# Editing a minibinder against an Oligoflexus response regulator

The target is a response regulator from Oligoflexus, possibly one domain of it.

Target sequence: MTQERQAIILVIEDDDYCRDLLDQILTMNGYIVKVAHNGLEGLDMLHRVRPDLILLDMKMPVMNGWEFSRRLRLEKNNTVPFVIVSAAEDIQTRAQETGANGWLEKPFELESLLTIVESHLKKALNGNDGTRE

Starting binder: MLSREEARRRFRRLVRRYLNGEISFEEFKEEVEKVMREFEGSNDPEDKKLVERFSLVLNLAEFYQDKPDKLRAILRHALNI

A model of the two together, with the target as the first chain:
């Protein structure tokens, strides 16, 4: 019953402190965490690792989240869900433009982060096509 | 006007006092929020990043108040802010 595969979460976040802290928190909550410092590193990581969920920061210097999501869509057969994380009022618009599976507005409560992560991982495990149920 | 380095120094001092049991969570929160308010209205991306870091630590500390081992891990990490 408890021997399910640990879900892999890719965290794309340029702030060293926040990235390390998210890694620590998600690991403490039973997830395998892979980290990338920017969108370009994130795309490169996807060629090596198939995560179950991507947490994507929209404001990054080298490749912002919008450009990352655009390139992700051009990847053949890539259906990994992603949740955008942003401080901006335009988060809903950016989610629509990027086709994100969800969003989390900064600053966020930890419970909200854990809930949105669990929700999207449940959909992936049940074979849902990303349609809201 | 408070510089980011002075804000970090004040924050780390507050973290150490909270870790050592010298102040309560409510006192810690109040004092950190005072530091955060020094950057209210700033459009400097680096100020915004710092405030987001402080806010994240406060949220985590609040969530883990009743789980001492996890709280201590979070607060020790916060000394690297």
């Amino acid at each position: 019953m408890t021997q399910e595969r640990q879900a892999i979460i890719l965290v794309i976040e340029d702030d060293d402190y926040c990235r390390d802290l998210l890694d620590q928190i998600l690991t403490m909550n039973g997830y395998i965490v892979k980290v990338a410092h920017n969108g370009l590193e994130g795309l490169d990581m996807l060629h090596r690792v198939r995560p179950d969920l991507i947490l994507l920061d929209m404001k990054m210097p080298v490749m912002n989240g919008w450009e990352f999501s655009r390139r992700l869509r051009l990847e053949k057969n890539n259906t990994v869900p992603f949740v955008i994380v942003s401080a901006a009022e335009d988060i809903q618009t950016r989610a629509q433009e990027t086709g994100a599976n969800g969003w989390l507005e900064k600053p966020f409560e930890l419970e909200s982060l854990l809930t949105i992560v669990e929700s999207h991982l449940k959909k992936a495990l049940n074979g849902n096509d990303g349609t809201r149920e | 006007m408070l510089s980011r380095e002075e804000a970090r120094r004040r924050f780390r001092r507050l973290v150490r006092r909270y870790l050592n049991g010298e102040i309560s969570f409510e006192e810690f929160k109040e004092e950190v929020e005072k530091v955060m308010r020094e950057f209210e209205g700033s459009n400097d991306p680096e100020d915004k990043k710092l405030v987001e870091r402080f806010s994240l630590v406060l949220n985590l500390a609040e969530f883990y108040q009743d789980k001492p081992d996890k709280l201590r891990a979070i607060l020790r990490h916060a000394l690297n802010i």

Every structure and binding effect described here is computed rather than measured.

## Step 1: K49N, L60H and I81A

The binder's Lys49 forms a salt bridge with target Asp14, Leu60 rests against target Leu21, Ile25 and Leu110, and terminal Ile81 meets target Tyr17. What do these edits do to the interaction?

Result: They are predicted to loosen it, and no reliable pose emerges. Losing a charge, putting a polar ring among hydrophobic residues and trimming the terminus could each contribute.

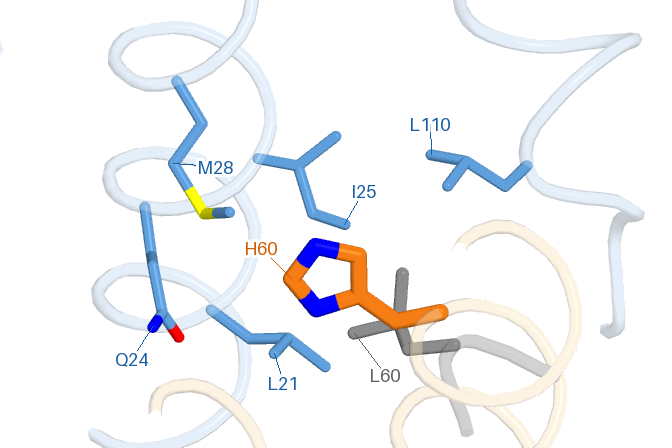
L60H near target Leu21, Ile25 and Leu110, with the old side chain gray, the new one orange and target residues blue. Only one of the repeated predictions is pictured each time, with dashes for its possible hydrogen bonds; the text follows the consensus of the predictions, so the two can differ.

## Step 2: R53K

Arg53, on the binder's third helix, pairs with target Asp15 and leans on Tyr17. How does the lysine variant compare with the baseline?

Result: It is predicted to bind more weakly, with an uncertain pose. Lysine keeps the charge, so arginine's reach or broad, flat tip may matter.

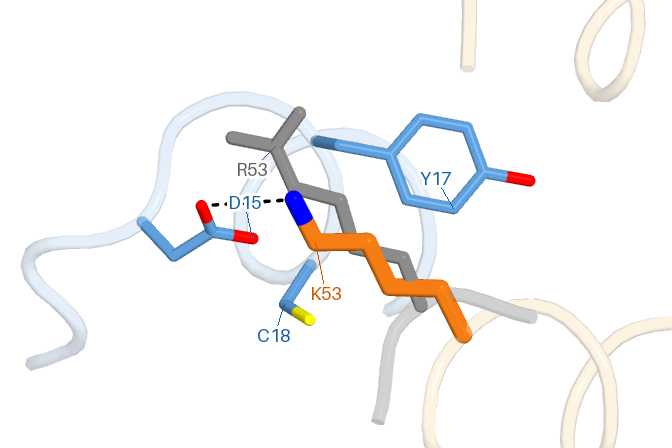
R53K beside target Asp15 and Tyr17.

## Step 3: I74W and A78V

On the binder's fourth helix, Ile74 contacts target Ile25, while Ala78 grazes target Tyr17. Is enlarging both harmful or helpful?

Result: Harmful, the prediction suggests. The variant has no dependable placement, so crowding is only a guess.

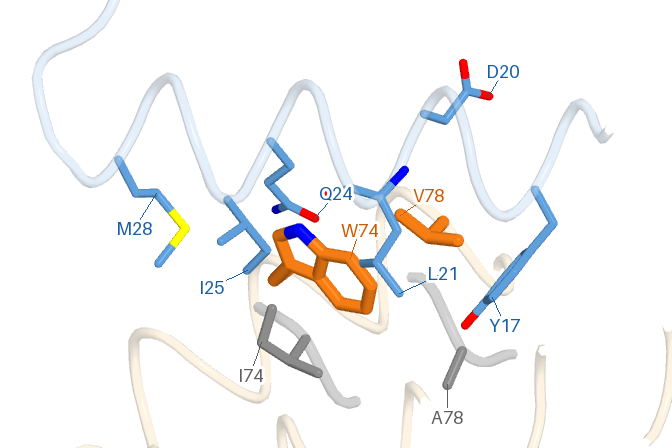
I74W and A78V laid onto the earlier design's pose, near target Tyr17, Leu21 and Ile25.

## Step 4: F63L

The binder's Phe63 lies against target Leu110 and Glu111. Would leucine bind any differently?

Result: Yes, more weakly in the model, with no clear pose. Leucine is also hydrophobic, but may cover this patch less well than a ring.

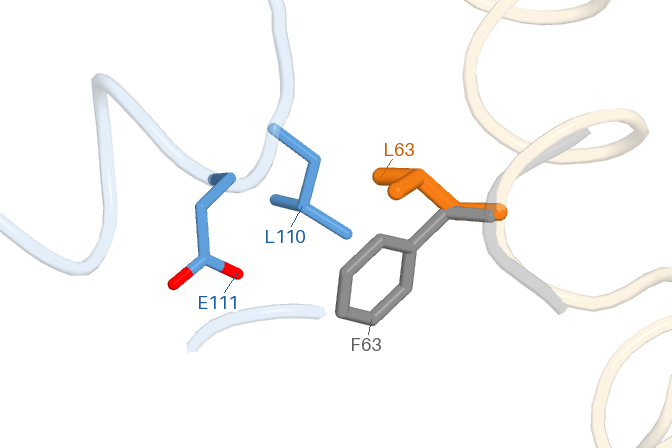
F63L laid onto the earlier design's pose, beside target Leu110 and Glu111.

## Step 5: I74V and A78I

These edits shorten the binder's Ile74, which meets target Ile25, and enlarge Ala78, at the edge of target Tyr17. Do they help or hurt?

Result: They hurt predicted binding and leave the pose unresolved. Both losing pairs at these positions put a branched residue at 78, though neither isolates it.

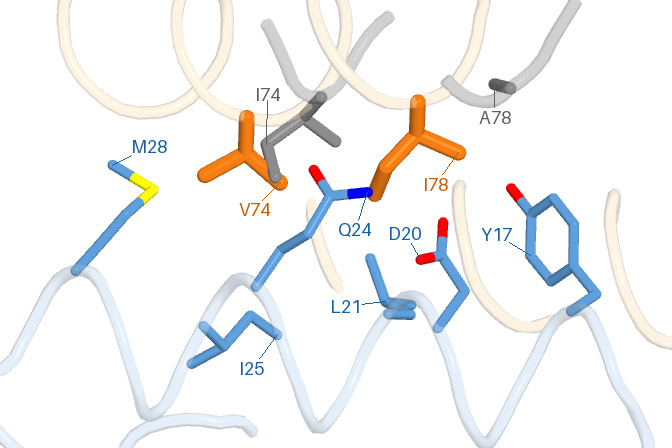
I74V and A78I near target Tyr17, Leu21 and Ile25.

## Step 6: F63Y

This edit adds a hydroxyl to the binder ring that covers target Leu110 and Glu111. What does it do to the interaction?

Result: It tightens the modelled interaction and enters the baseline. Tyr63 keeps both partners and also reaches target Leu114. Wider coverage may help, although phenylalanine makes that contact in later variants too.

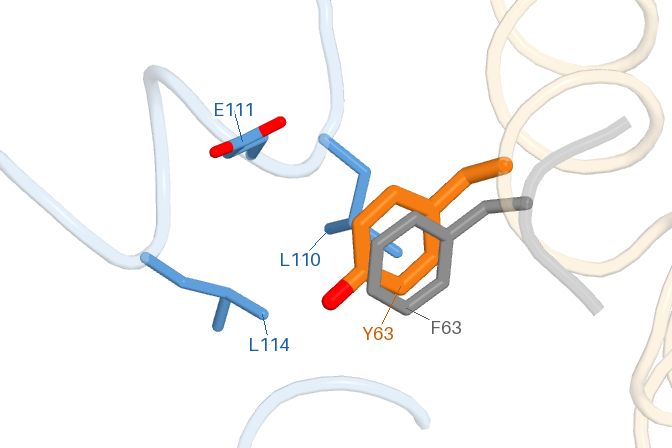
F63Y with target Leu110, Glu111 and Leu114.

## Step 7: K49R, N59S and I81V

In the new baseline, binder Lys49 touches target Asp15, Asn59 lies against target Phe108 and hydrogen-bonds to its backbone, and Ile81 meets target Tyr17. How does this variant compare?

Result: It is predicted to bind more tightly, and all three edits carry forward. Arg49 forms salt bridges with target Asp14 and Asp15, while the smaller Ser59 and Val81 retain the hydrogen bond and Tyr17 contact, respectively. Better charge pairing is plausible, but the credit cannot be divided.

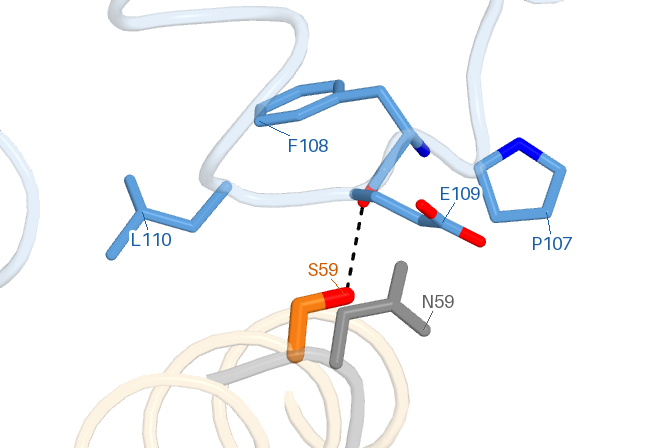
N59S beside target Phe108, Glu109 and Leu110.

## Step 8: R53M and H77L

The binder's Arg53 engages target Asp15 and Tyr17, and His77 nestles among target Tyr17, Asp20 and Leu21. Are hydrophobic replacements harmful or helpful?

Result: Very harmful, by prediction, with no trustworthy pose. Both put nonpolar groups beside target aspartates, and methionine cannot form a salt bridge.

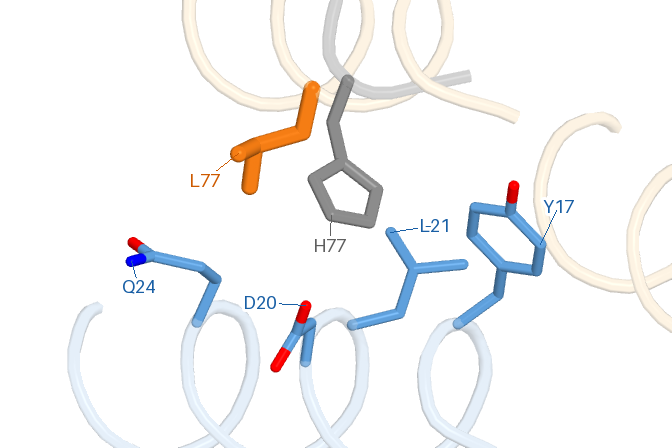
H77L near target Tyr17, Asp20 and Leu21.

## Step 9: F11P, E52D and A73L

Binder Glu52 forms a salt bridge with target Lys106, while Phe11 and Ala73 only brush target Tyr17 and Gln24, respectively. Would this variant bind any differently?

Result: Yes, far more weakly in the model. Asp52 keeps the bridge, but Pro11 and Leu73 find no lasting partner, and binder Val57, Tyr64 and Ile74 lose hydrophobic contacts as the interface shifts. Proline may disrupt the binder's first helix.

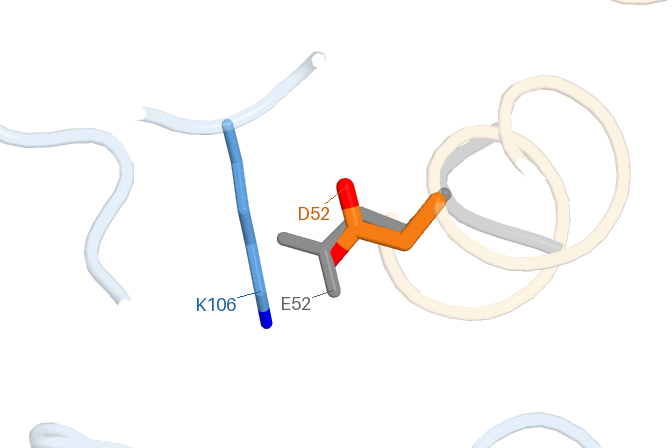
E52D beside target Lys106.

## Step 10: L60A and E62N

Binder Leu60 sits against target Leu21, Ile25 and Leu110, while Glu62 has no consistent target partner. Do these edits help or hurt?

Result: They help predicted binding, and both join the baseline. Ala60 only skims target Ile25 and Leu110, and Asn62 skims Glu109. However, binder Leu56 now reaches target Leu22, and Ile74 adds target Leu21 and Met28. Less bulk may let the helices settle, and removing a negative charge near Glu109 could also contribute.

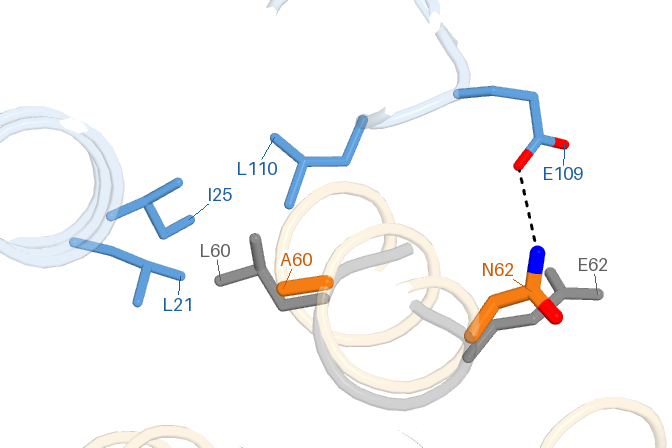
L60A and E62N with target Leu21, Ile25, Glu109 and Leu110.

## Step 11: A60L and V81Y

Binder Ala60 lightly touches target Ile25 and Leu110, and Val81 rests on target Tyr17. What does enlarging both do to the interaction?

Result: It is predicted to loosen it greatly. Leu60 recovers its old contacts and Tyr81 hydrogen-bonds to target Asp20, but binder Leu56, Ile74 and His77 lose target Leu22, Leu21 and Tyr17, respectively. This fits leucine propping the surfaces apart, though Tyr81 may share the blame.

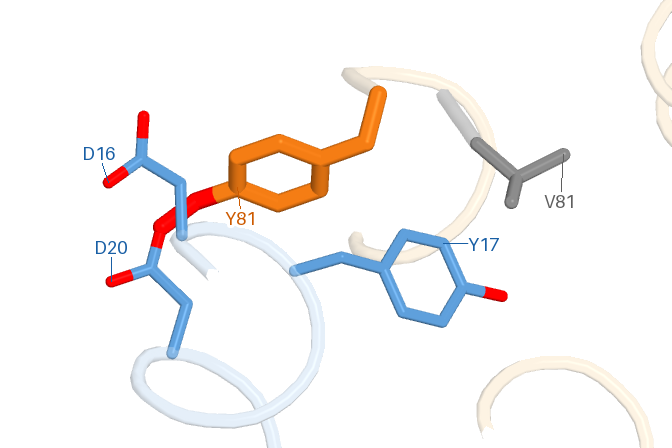
V81Y near target Tyr17 and Asp20.

## Step 12: N62F and A73M

Binder Asn62 and Ala73 sit at the rim, just reaching target Glu109 and Gln24, respectively. How does this variant compare with the baseline?

Result: Predicted binding is about the same, so the baseline stays. Phe62 remains peripheral. Met73 gains target Met28 while binder Ile74 loses target Leu21, perhaps an even trade.

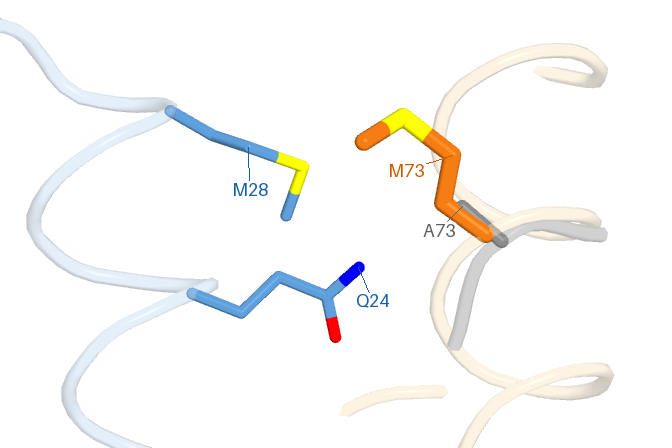
A73M near target Gln24 and Met28.

## Step 13: R53M, N62H and Y63L

Binder Arg53 engages target Asp15 and Tyr17, Asn62 grazes target Glu109, and Tyr63 spans target Leu110, Glu111 and Leu114. Is this combination harmful or helpful?

Result: Strongly harmful in the prediction. Met53 touches target Tyr17 and Cys18 without a salt bridge, His62 makes no regular contact, and Leu63 keeps only Glu111. Binder Ser59 also loses its bond to target Phe108. The missing charge and ring are likely causes, given steps 4 and 8.

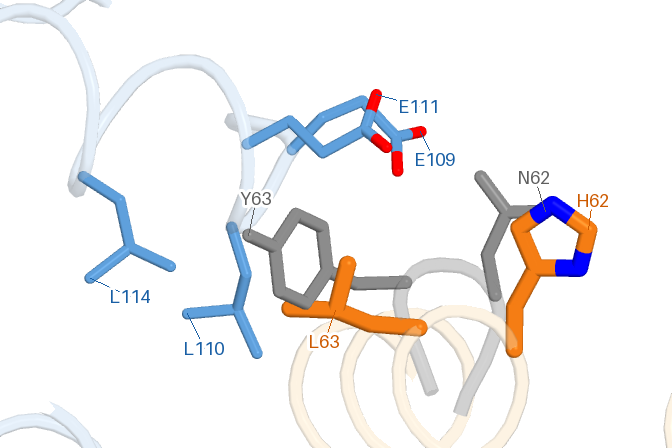
Y63L and N62H with target Glu109, Leu110, Glu111 and Leu114.

## Step 14: R49Y, Y63F and A78V

Binder Arg49 bridges target Asp14 and Asp15, Tyr63 covers target Leu110, Glu111 and Leu114, and Ala78 lies just beside target Tyr17. Would these edits change binding?

Result: Yes, it is expected to be much weaker. Phe63 keeps its partners, but Tyr49 offers only a hydrogen bond to target Asp14. Val78 presses on target Tyr17, while binder His77 loses Tyr17 and Leu21, and Ile74 loses target Ile25. Lost charge and a displaced fourth helix could both matter.

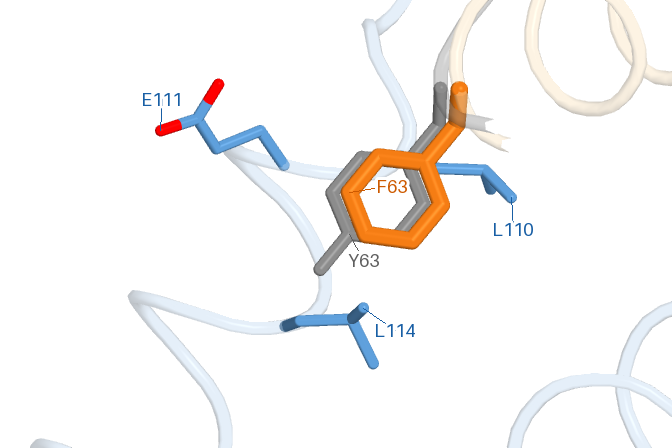
Y63F against target Leu110, Glu111 and Leu114.

## Step 15: R53K

Binder Arg53 still meets target Asp15 and Tyr17, now in a design with several other changes. Does lysine help or hurt here?

Result: It hurts predicted binding. Lys53 keeps both contacts, but binder Arg49 loses its bridge to target Asp14. Arginine at 53 may help organize this charged cluster.

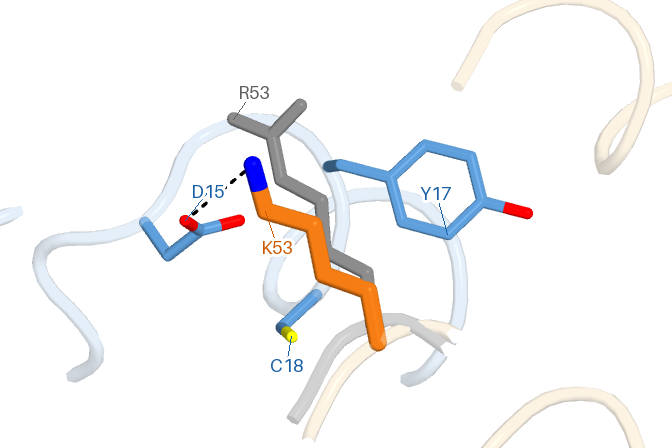
R53K with target Asp15, Tyr17 and Cys18.

## Step 16: E52Q, A60K and V81L

Binder Glu52 pairs with target Lys106, Ala60 skims target Ile25 and Leu110, and Val81 meets target Tyr17. What do these edits do to the interaction?

Result: They loosen it sharply in the model, leaving no credible pose. Glutamine gives up a salt bridge, and lysine brings bulk and charge to a hydrophobic patch; either could be costly.

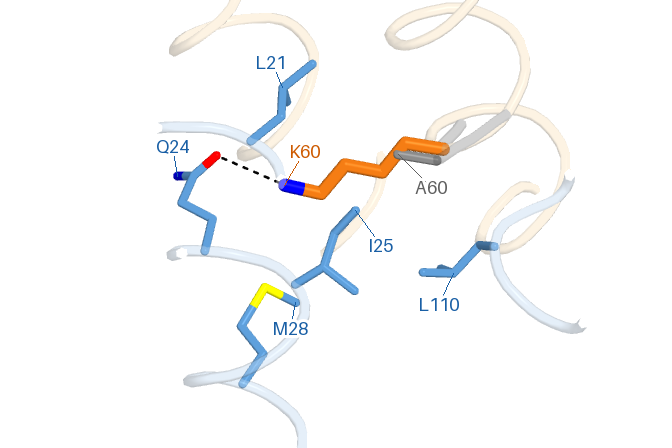
A60K among target Leu21, Ile25 and Leu110.

## Step 17: L56Y, Y64D and V81I

Binder Leu56 fits among target Cys18, Leu21, Leu22 and Phe108. Binder Tyr64 contacts target Met28 and Leu110 and hydrogen-bonds to Asn29, while Val81 meets target Tyr17. How does this variant compare?

Result: It is predicted to bind far more weakly. Tyr56 misses Leu22, and Asp64 retains only a faint touch on Met28. Ile81 keeps Tyr17, so the other two edits are likelier causes.

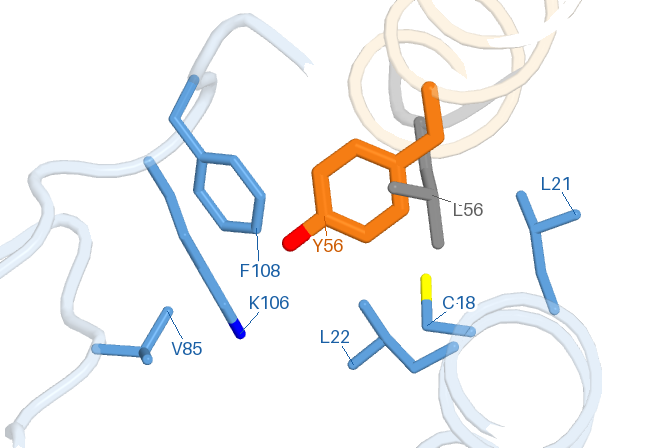
L56Y among target Cys18, Leu21, Leu22 and Phe108.

## Step 18: H77Y and V81I

Binder His77 contacts target Tyr17, Asp20 and Leu21, and Val81 shares Tyr17. Are these larger side chains harmful or helpful?

Result: Neither, the prediction suggests, and the baseline stands. Both keep their partners, and Tyr77 adds target Gln24 and a hydrogen bond to Asp20. The contacts do not explain why this brings no gain.

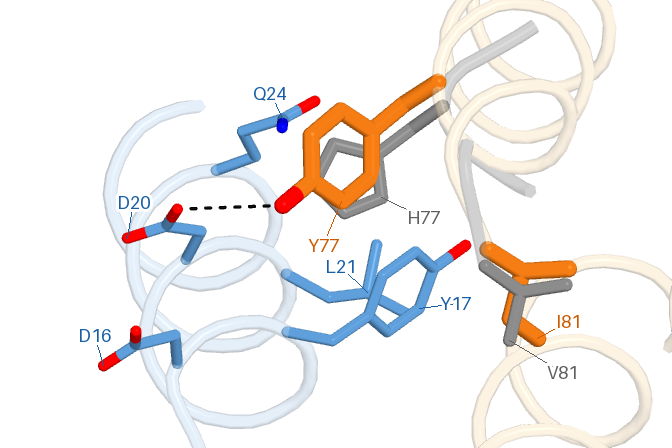
H77Y and V81I near target Tyr17, Asp20, Leu21 and Gln24.

## Step 19: R49K, Y63F and R76K

Binder Arg49 bridges target Asp14 and Asp15, Tyr63 covers target Leu110, Glu111 and Leu114, and Arg76 has no stable target contact. Would this variant bind any differently?

Result: Essentially no, by prediction, so the baseline is kept. Lys49 touches Asp15 without the salt bridges, Phe63 keeps its partners, and Lys76 stays uninvolved. A positive charge at 49 and a ring at 63 may suffice here.

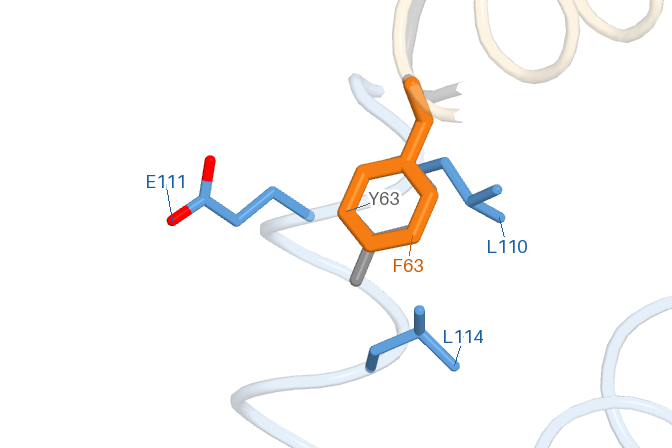
Y63F beside target Leu110, Glu111 and Leu114.

## The best design

The best design comes from step 10 and carries K49R, N59S, L60A, E62N, F63Y and I81V. It is predicted to bind far better than the start, with a confidently modelled interface.

Final binder: MLSREEARRRFRRLVRRYLNGEISFEEFKEEVEKVMREFEGSNDPEDKRLVERFSLVLSAANYYQDKPDKLRAILRHALNV

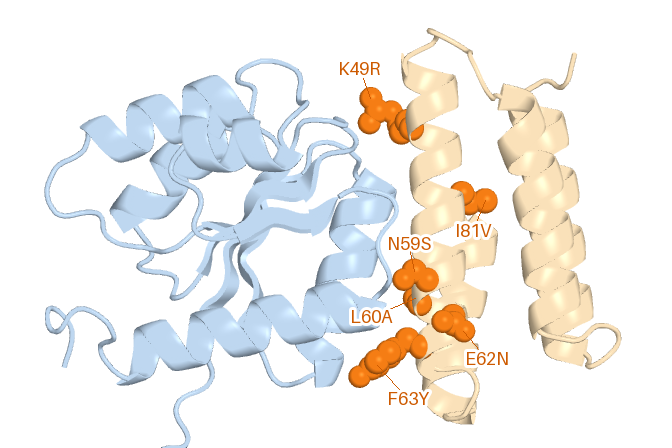
The whole final complex, with the target pale blue, the binder pale orange and side chains that differ from the start as orange spheres.

## What this target wants

The predictions favor a hydrophobic center with matched charges at its edge. Binder Leu56 fills the patch around target Cys18, Leu21, Leu22 and Phe108, Ile74 covers target Leu21, Ile25 and Met28, and Ser59 hydrogen-bonds to the target backbone at Phe108 and Leu110. Rings at binder positions 63 and 64 flank target Leu110, with Tyr64 also bonding to target Asn29.

Target Asp14 and Asp15 appear to want arginine at binder position 53 and a positive residue at 49, while target Lys106 pairs with binder Glu52. Around target Tyr17, the models favor binder Val57, histidine or tyrosine at 77, and valine or isoleucine at 81.

The clearest predicted liabilities are lysine at binder position 53 and leucine at 63. Evidence from combined edits also argues for keeping 60 and 78 small, and against removing the paired charges or putting proline in the first helix.